Q: What surface of the target does the binder cover?

A: It lies across a set of beta strands and their neighbouring loops on a DUF4279 domain-containing protein from Gemmata. All structures and binding effects here are computed, not measured.

Q: The target sequence is: MPGCVLRVDGAEFDPDAFLSASGLVTDTIYHRGDRRSARAIHTTSGFTALVCDEDENGFAGQVRSAIQYLHANSAALSHLRSCPGIAAVLDFGCDFPVQEVAGRFYQLPLALLTECTALGIEIELSVYATQ

The starting binder is this nanobody: QVQLQESGGGLVQAGGSLRLTCALSERISDSDALGWFRQPPGKEREFVASLRYDGILTHYTDSVKGRFTISRDNAENTLYLQMNSLKTEDTAVYYCAAIVRIGYPTGSTETYWGQGTQVTVSS

A model of the two together, with the target as the first chain:
């Protein structure tokens, strides 16, 4: 479950216009009304971008990769501020080996918080029990 | 309310391959997780593999890395586990699971489990 993804979506968001204007590289794009599966449709338009995969050195490695990603893409990501009605979330996947540790601490350093605040990006920790 | 049903288990010789299938009754959010867990004989259920964001994020327990591949079919609402180079220690009941966010933004989750499918690896 380790890995970090930037996701951006909104009911009125135009991901094609954003990506064209910003030049940001993404992994997926979807549009409101598109089929998600045989029985579901997307209710928002948006995109996702891989920030780092599971090969990073734990949570601290994911955080370092995220800070580097935000710096390298700050010009492109600054276009998010002209997109009202979106949710932009940096989703950190975290594991918690319930049979091996009594607890874990996930520290969010000021450098990350400062960059996210400046760009209007929320932080989400998705914590999964593992063994 | 997601219902999951595994299939594709069976008896296979060590070094062999097997593909497990999990049919889901409905699609979950891309930011939620789909996964495979297993319960070896006499042991607790343990994590095997997970998939989020339509396969952009995948994760494997160390003992299966390079041998197992988790994937999905968007059109069929189906999760797969391709198991190659099987070993006797892979013998277990395999479960698919959906780990779904409830009560946004509280961070609470609900886990929905399948019935399980037996995989037996003989030497």
């Amino acid at each position: 479950m380790p890995g970090c993804v930037l996701r951006v979506d909104g009911a009125e968001f135009d991901p094609d216009a954003f990506l064209s204007a910003s030049g940001l590289v993404t992994d997926t794009i979807y549009h409101r009304g598109d089929r998600r599966s045989a029985r579901a449709i997307h209710t928002t338009s948006g995109f996702t971008a891989l920030v780092c995969d599971e090969d990073e050195n734990g949570f601290a490695g994911q955080v370092r990769s995220a800070i580097q990603y935000l710096h390298a893409n700050s010009a492109a990501l600054s276009h998010l501020r002209s997109c009202p009605g979106i949710a932009a979330v940096l989703d950190f996947g975290c594991d918690f080996p319930v049979q091996e540790v009594a607890g874990r601490f996930y520290q969010l350093p000021l450098a990350l918080l400062t960059e996210c605040t400046a760009l209007g990006i929320e932080i989400e920790l998705s914590v999964y029990a593992t063994q | 309310q997601v219902q999951l049903q595994e299939s594709g288990g069976g008896l296979v010789q060590a070094g062999g391959s097997l593909r497990l299938t999990c049919a889901l009754s409905e699609r979950i959010s891309d930011s939620d997780a789909l996964g495979w867990f297993r319960q070896p004989p006499g042991k607790e259920r343990e994590f095997v593999a997970s998939l989020r964001y339509d396969g952009i994020l995948t994760h494997y327990t160390d003992s299966v890395k390079g041998r197992f591949t988790i994937s999905r079919d968007n059109a069929e609402n189906t999760l797969y586990l391709q198991m190659n180079s099987l070993k006797t220690e892979d013998t277990a009941v395999y479960y698919c699971a959906a780990i779904v966010r409830i009560g946004y933004p509280t961070g609470s989750t609900e886990t929905y489990w399948g019935q399980g499918t037996q995989v037996t690896v003989s030497s």

How do they meet?

A: With each chain numbered sequentially, not by an antibody scheme, the binder's CDR2 loop covers target Val5, Arg7, Thr48 and Asp91. CDR1 reaches target Arg36, CDR3 meets target Glu124, and all three loops touch target Tyr128. Each round mutates the template, meaning the best binder so far.

Q: The first round changes Asp32 to Ala and His59 to Tyr. What happens?

A: Asp32 in CDR1 only grazes target Tyr128, while His59 in CDR2 rests on target Met1 and Pro2 and hydrogen-bonds to target Glu54. The predicted effect is strongly negative, and no reliable pose emerges. The larger tyrosine may not fit the histidine's niche, but the two mutations cannot be judged separately.

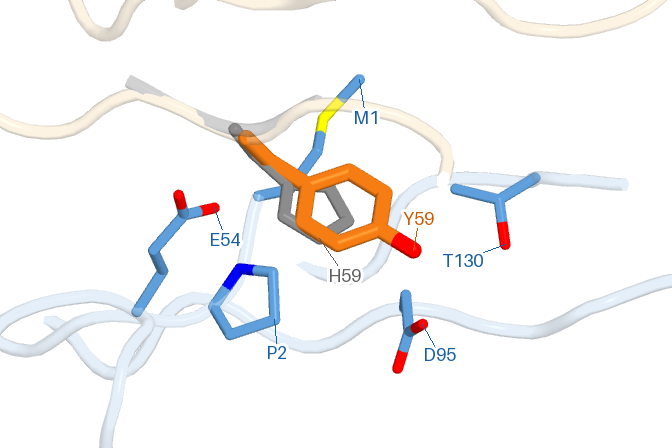
His59 to Tyr is overlaid on the template's pose near target Met1, Pro2 and Glu54, with the old side chain gray, the new one orange and target residues blue. Each close-up shows one of several predicted models, with close polar atoms joined by dashes; the text counts only contacts that most of the models share.

Q: What about Thr109 to Val?

A: This CDR3 threonine has no lasting contact with the target, and the predicted effect is neutral. Valine finds no partner either. Two backbone hydrogen bonds from the framework, to target Arg39 and Gln131, disappear at no apparent cost. The template stays as it is.

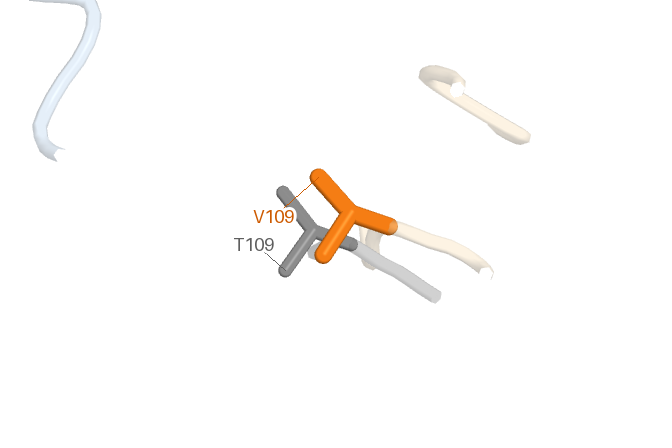
Thr109 to Val is shown with no target residue near enough to draw.

Q: And Asp30 to Asn together with Arg52 to Leu?

A: Asp30 in CDR1 has no steady partner. Arg52 in CDR2 forms a salt bridge with target Asp91, hydrogen-bonds to target Ser126 and Tyr128, and leans on that tyrosine. The pair has a strongly negative predicted effect, leaving the binder's placement uncertain. Leucine offers neither charge nor side-chain hydrogen bonds, so losing the arginine is the likelier cause, though it is not tested alone.

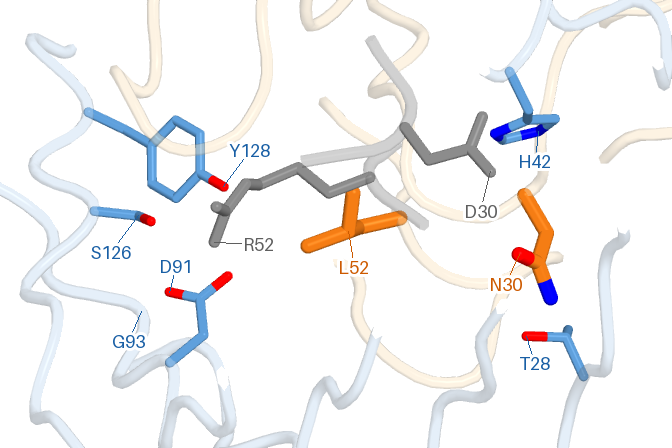
Arg52 to Leu and Asp30 to Asn appear with target residues including Asp91, Ser126 and Tyr128.

Q: How does Leu57 to Arg fare?

A: Leu57 in CDR2 sits against target Gly3 and Val5. The predicted effect is strongly negative, with no dependable model of the complex. That small nonpolar patch probably cannot accommodate a long, charged side chain.

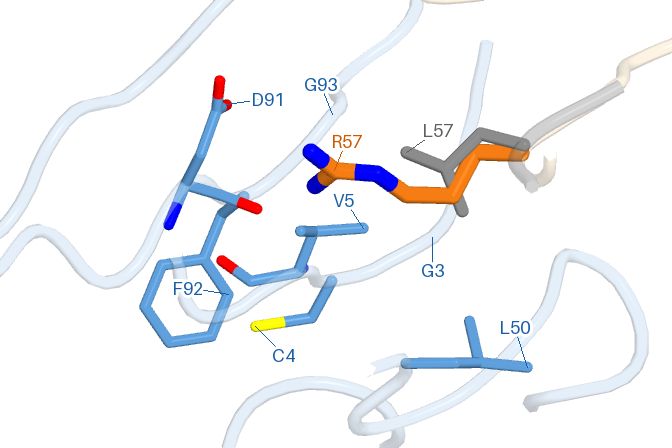
Leu57 to Arg is overlaid on the template's pose near target Gly3, Val5 and Leu50.

Q: What does Ala33 to Val do?

A: Ala33 in CDR1 touches target Tyr128. Here the predicted effect is negative, and the binder cannot be placed with confidence. Valine branches right next to the backbone, which may be awkward in this spot.

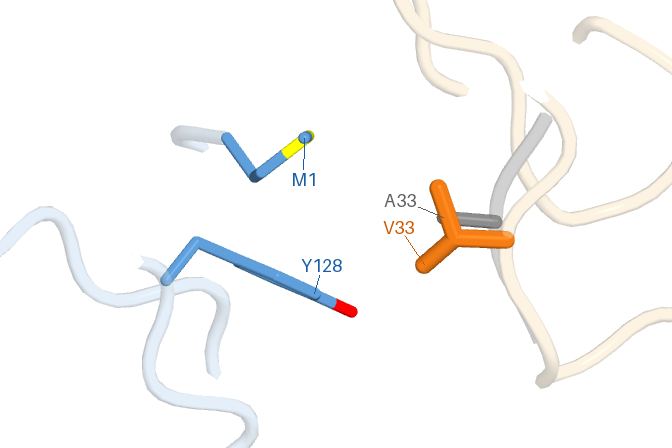
Ala33 to Val is shown with target Met1 and Tyr128.

Q: And Tyr53 to Asp?

A: Tyr53 in CDR2 lies across target Val5, Arg7, Thr48 and Asp91, hydrogen-bonding to the arginine and the aspartate. Replacing it has a strongly negative predicted effect, and no trustworthy pose remains. Aspartate presumably gives up the ring's broad contact while bringing a negative charge toward target Asp91.

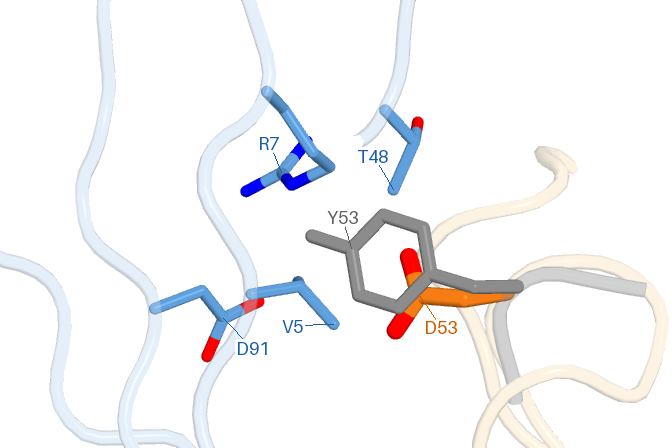
Tyr53 to Asp is shown among target Val5, Arg7, Thr48 and Asp91.

Q: What comes of Thr58 to Val with Arg101 to Tyr?

A: Thr58 in CDR2 just brushes target Glu54. Arg101 in CDR3 makes a salt bridge with target Glu124, although it sits near the similarly charged target Arg7. The predicted effect is strongly negative, again without a reliable pose. The missing salt bridge is a plausible reason, but the valine may contribute.

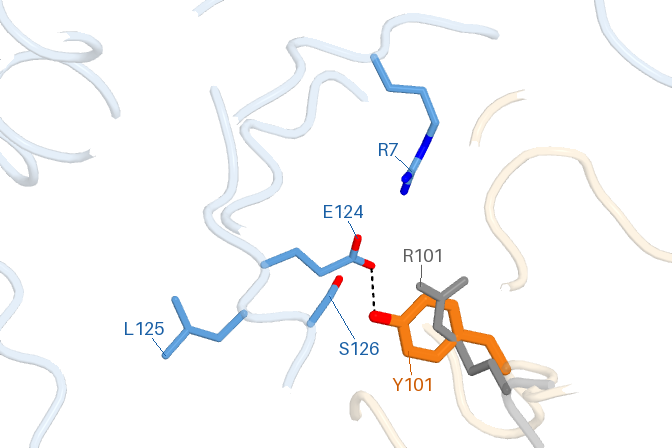
Arg101 to Tyr appears beside target Arg7, Glu124, Leu125 and Ser126.

Q: How about Ser31 to Gly?

A: Ser31 in CDR1 has only glancing contact with target Arg7, Asp91 and Tyr128. The prediction is essentially unchanged. Glycine still grazes that tyrosine, and the framework's backbone hydrogen bonds to target Arg39 and Gln131 drop out. The serine seems to add little, and the starting design remains the template.

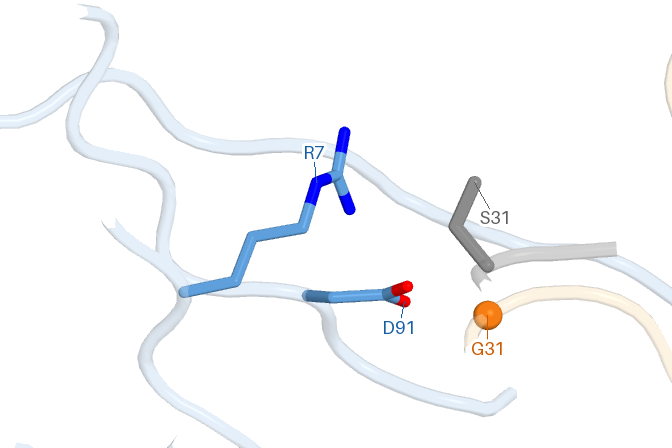
Ser31 to Gly is shown near target Arg7 and Asp91.

Q: What happens with Ser50 to Leu?

A: Binder Ser50 in CDR2 touches target Met1. The predicted effect is positive, so this variant becomes the template. Leucine keeps that contact and also reaches target Tyr128, while binder Arg52 and Leu57 now meet target Met1 too. A larger nonpolar side chain probably fills space between the methionine and the aromatic ring that serine leaves open.

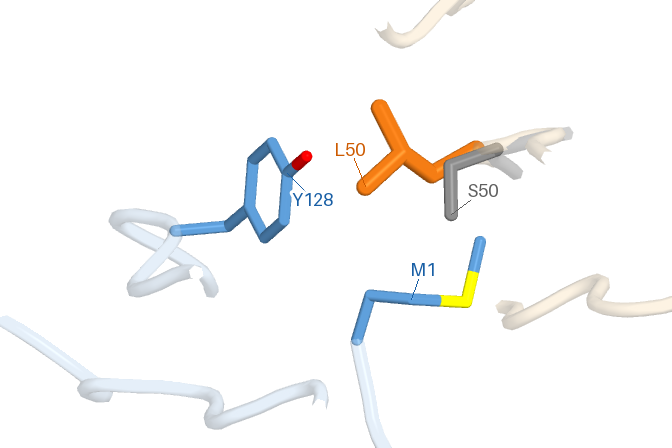
Ser50 to Leu is shown with target Met1 and Tyr128.

Q: On that template, what does Ala33 to Lys do?

A: Ala33 still rests on target Tyr128. The predicted effect is neutral, and alanine is retained. Lysine keeps the contact and gains a salt bridge with target Asp91, but approaches the positive target Arg7. Among other shifts, binder Arg52 loses its hydrogen bonds to target Ser126 and Tyr128 and gains one to the backbone of target Met1. The gains and losses may simply cancel.

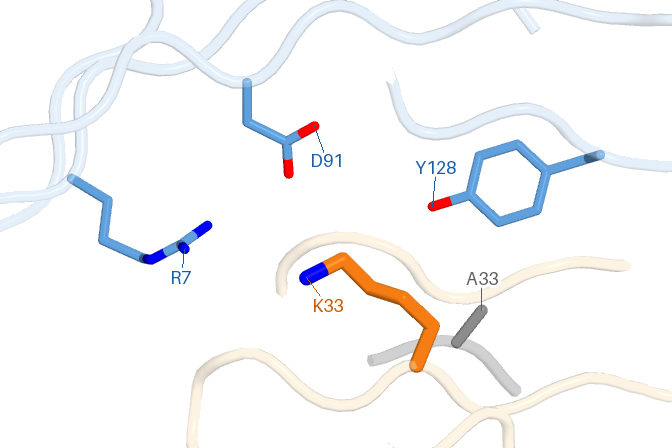
Ala33 to Lys appears with target Arg7, Asp91 and Tyr128.

Q: And Arg27 to Trp?

A: Arg27 in CDR1 lies against target Arg36 and Ser37, hydrogen-bonding to the backbone of the former. This mutation has a positive predicted effect and is carried forward. Tryptophan gives up the hydrogen bond and settles against target Arg36 and Ala40. A broad, uncharged ring is plausibly a better neighbour for an arginine than another positive charge is.

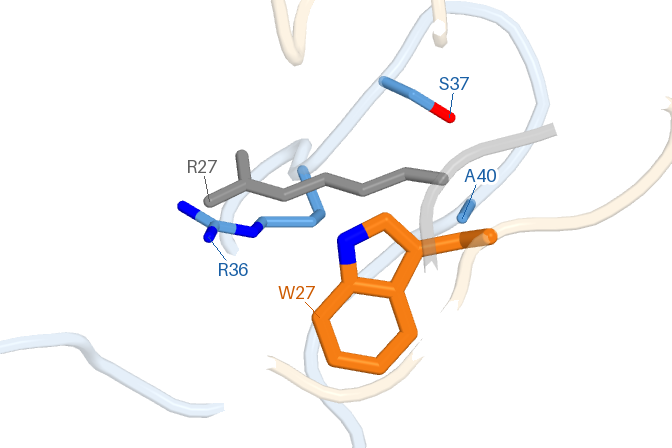
Arg27 to Trp is shown beside target Arg36, Ser37 and Ala40.

Q: What about Asp30 to Leu with Tyr104 to His?

A: In the current template, Asp30 forms a salt bridge with target Arg36, and Tyr104 in CDR3 hydrogen-bonds to target Glu122. The predicted effect is neutral, so neither mutation is kept. Leucine only skims target Thr28 and histidine has no steady partner. Meanwhile, binder Trp27 gains contact with target Ser37, and binder Phe47 gains a backbone hydrogen bond to target Gln131. Either these compensate, or the lost interactions matter little.

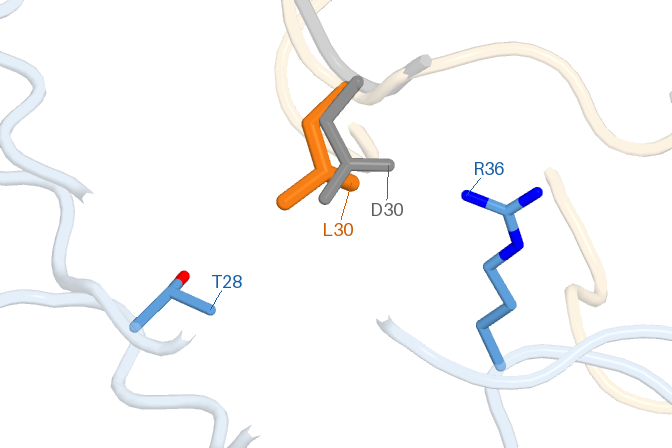
Asp30 to Leu is shown near target Thr28 and Arg36.

Q: How do Ser31 to Thr and Asp54 to Glu fare together?

A: Ser31 now rests on target Arg7, and Asp54 in CDR2 scarcely reaches target Arg36. The prediction shows no real change, and the template stands. Threonine keeps the serine's contact, while the longer glutamate forms a salt bridge with target Arg36. Such a bridge may gain little if water already satisfies both charges.

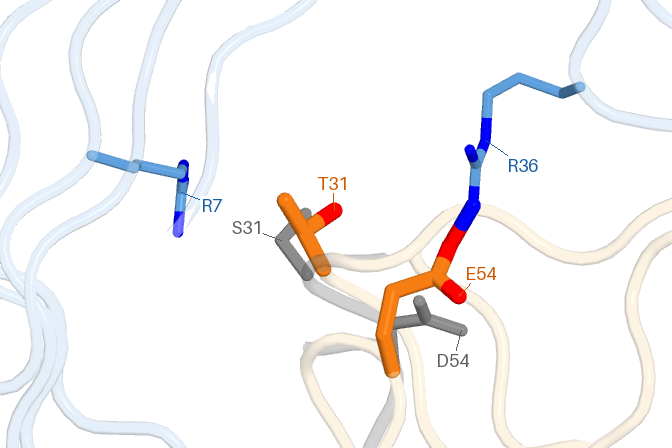
Ser31 to Thr and Asp54 to Glu appear with target Arg7 and Arg36.

Q: What does Tyr53 to Glu do?

A: Tyr53 still spans target Val5, Arg7, Thr48 and Asp91 with its hydrogen bonds intact. The predicted effect is negative, so tyrosine stays. Glutamate touches target Val5 and hydrogen-bonds to target Thr48, but loses target Arg7 and puts its charge near target Asp91. Binder Leu50, Arg52 and Leu57 also lose contact with target Met1. As with aspartate, the missing ring and charge repulsion are the likely causes.

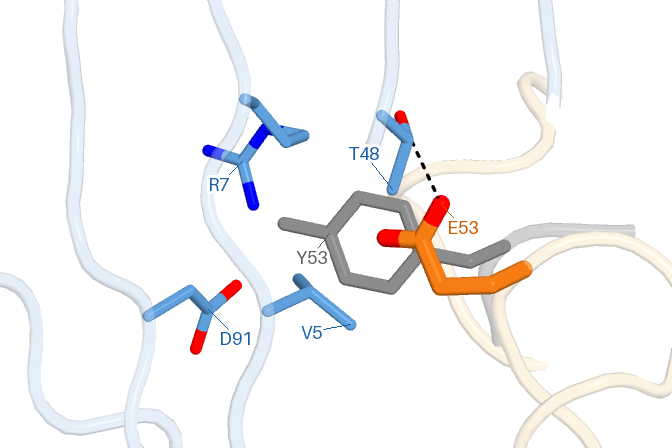
Tyr53 to Glu is shown among target Val5, Arg7, Thr48 and Asp91.

Q: And Asp54 to Asn with Ile56 to Leu?

A: Asp54 grazes target Arg36, while Ile56, also in CDR2, lies on target Asp27 and Leu50. Together they have a positive predicted effect, and both enter the template. Asparagine has no steady contact, and leucine keeps the isoleucine's partners. Binder Leu57 now reaches target Leu50, and binder His59 hydrogen-bonds to the backbone of target Met1. Binder Arg52 no longer sits close to the positive target Arg7, though it loses its contacts with target Met1 and Ser126. The loop may be seated better, but neither mutation can be credited alone.

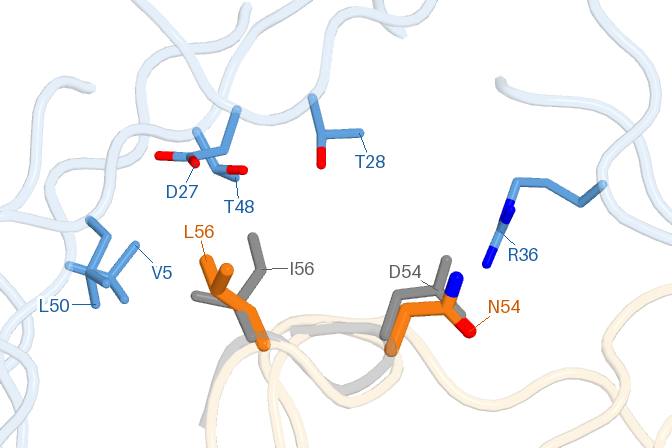
Ile56 to Leu and Asp54 to Asn appear with target residues including Asp27, Arg36 and Leu50.

Q: What happens when Ala33 to Lys is made on this template?

A: Ala33 again starts against target Tyr128. This time the predicted effect is negative. Lysine hydrogen-bonds to target Ser126 and makes no salt bridge. Despite some new contacts elsewhere, binder Arg52 comes off target Tyr128, binder His59 loses its hydrogen bond to target Met1, and binder Arg101 loses a salt bridge with target Asp91. Lysine seems to rearrange its neighbours in both rounds, at a cost that depends on the template.

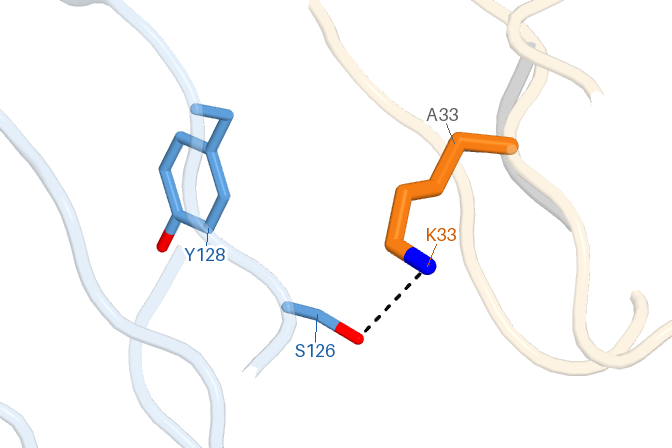
Ala33 to Lys is shown with target Ser126 and Tyr128.

Q: Which design is best overall?

A: The best carries Arg27 to Trp, Ser50 to Leu, Asp54 to Asn and Ile56 to Leu. Their combined predicted effect relative to the start is strongly positive, though the modelled interface is only moderately confident.

Its sequence is: QVQLQESGGGLVQAGGSLRLTCALSEWISDSDALGWFRQPPGKEREFVALLRYNGLLTHYTDSVKGRFTISRDNAENTLYLQMNSLKTEDTAVYYCAAIVRIGYPTGSTETYWGQGTQVTVSS

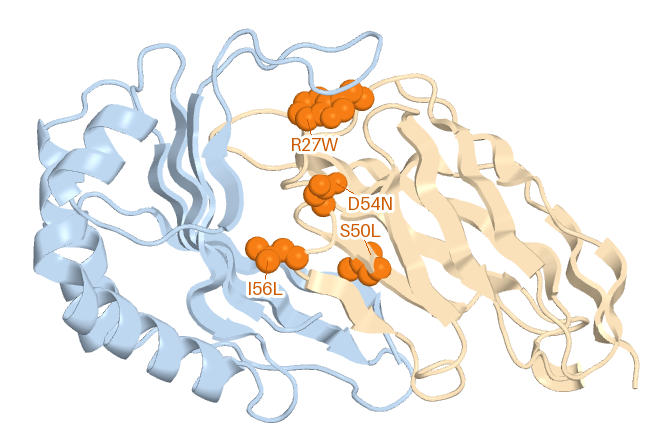
The final complex is shown with the target pale blue, the binder pale orange and the side chains that differ from the start as orange spheres.

Q: So what does this target want from a binder?

A: The predictions favor an interface centred on CDR2. Binder Tyr53 supplies a hydrogen-bonding ring over target Val5, Arg7, Thr48 and Asp91. Binder Arg52 and Arg101 supply positive charge for target Asp91 and Glu124, although the evidence for both comes from paired mutations, as it does for keeping His59.

Around that centre, they favor nonpolar leucines at binder positions 50 and 57, a large aromatic at 27, a small alanine at 33, and Asn54 together with Leu56. Binder positions 30, 31, 104 and 109 appear more tolerant, and an added salt bridge brings no automatic predicted gain. The predictions argue against an acid at binder position 53, an arginine at 57, extra bulk at 33, and removing the arginines that face the target's acidic residues.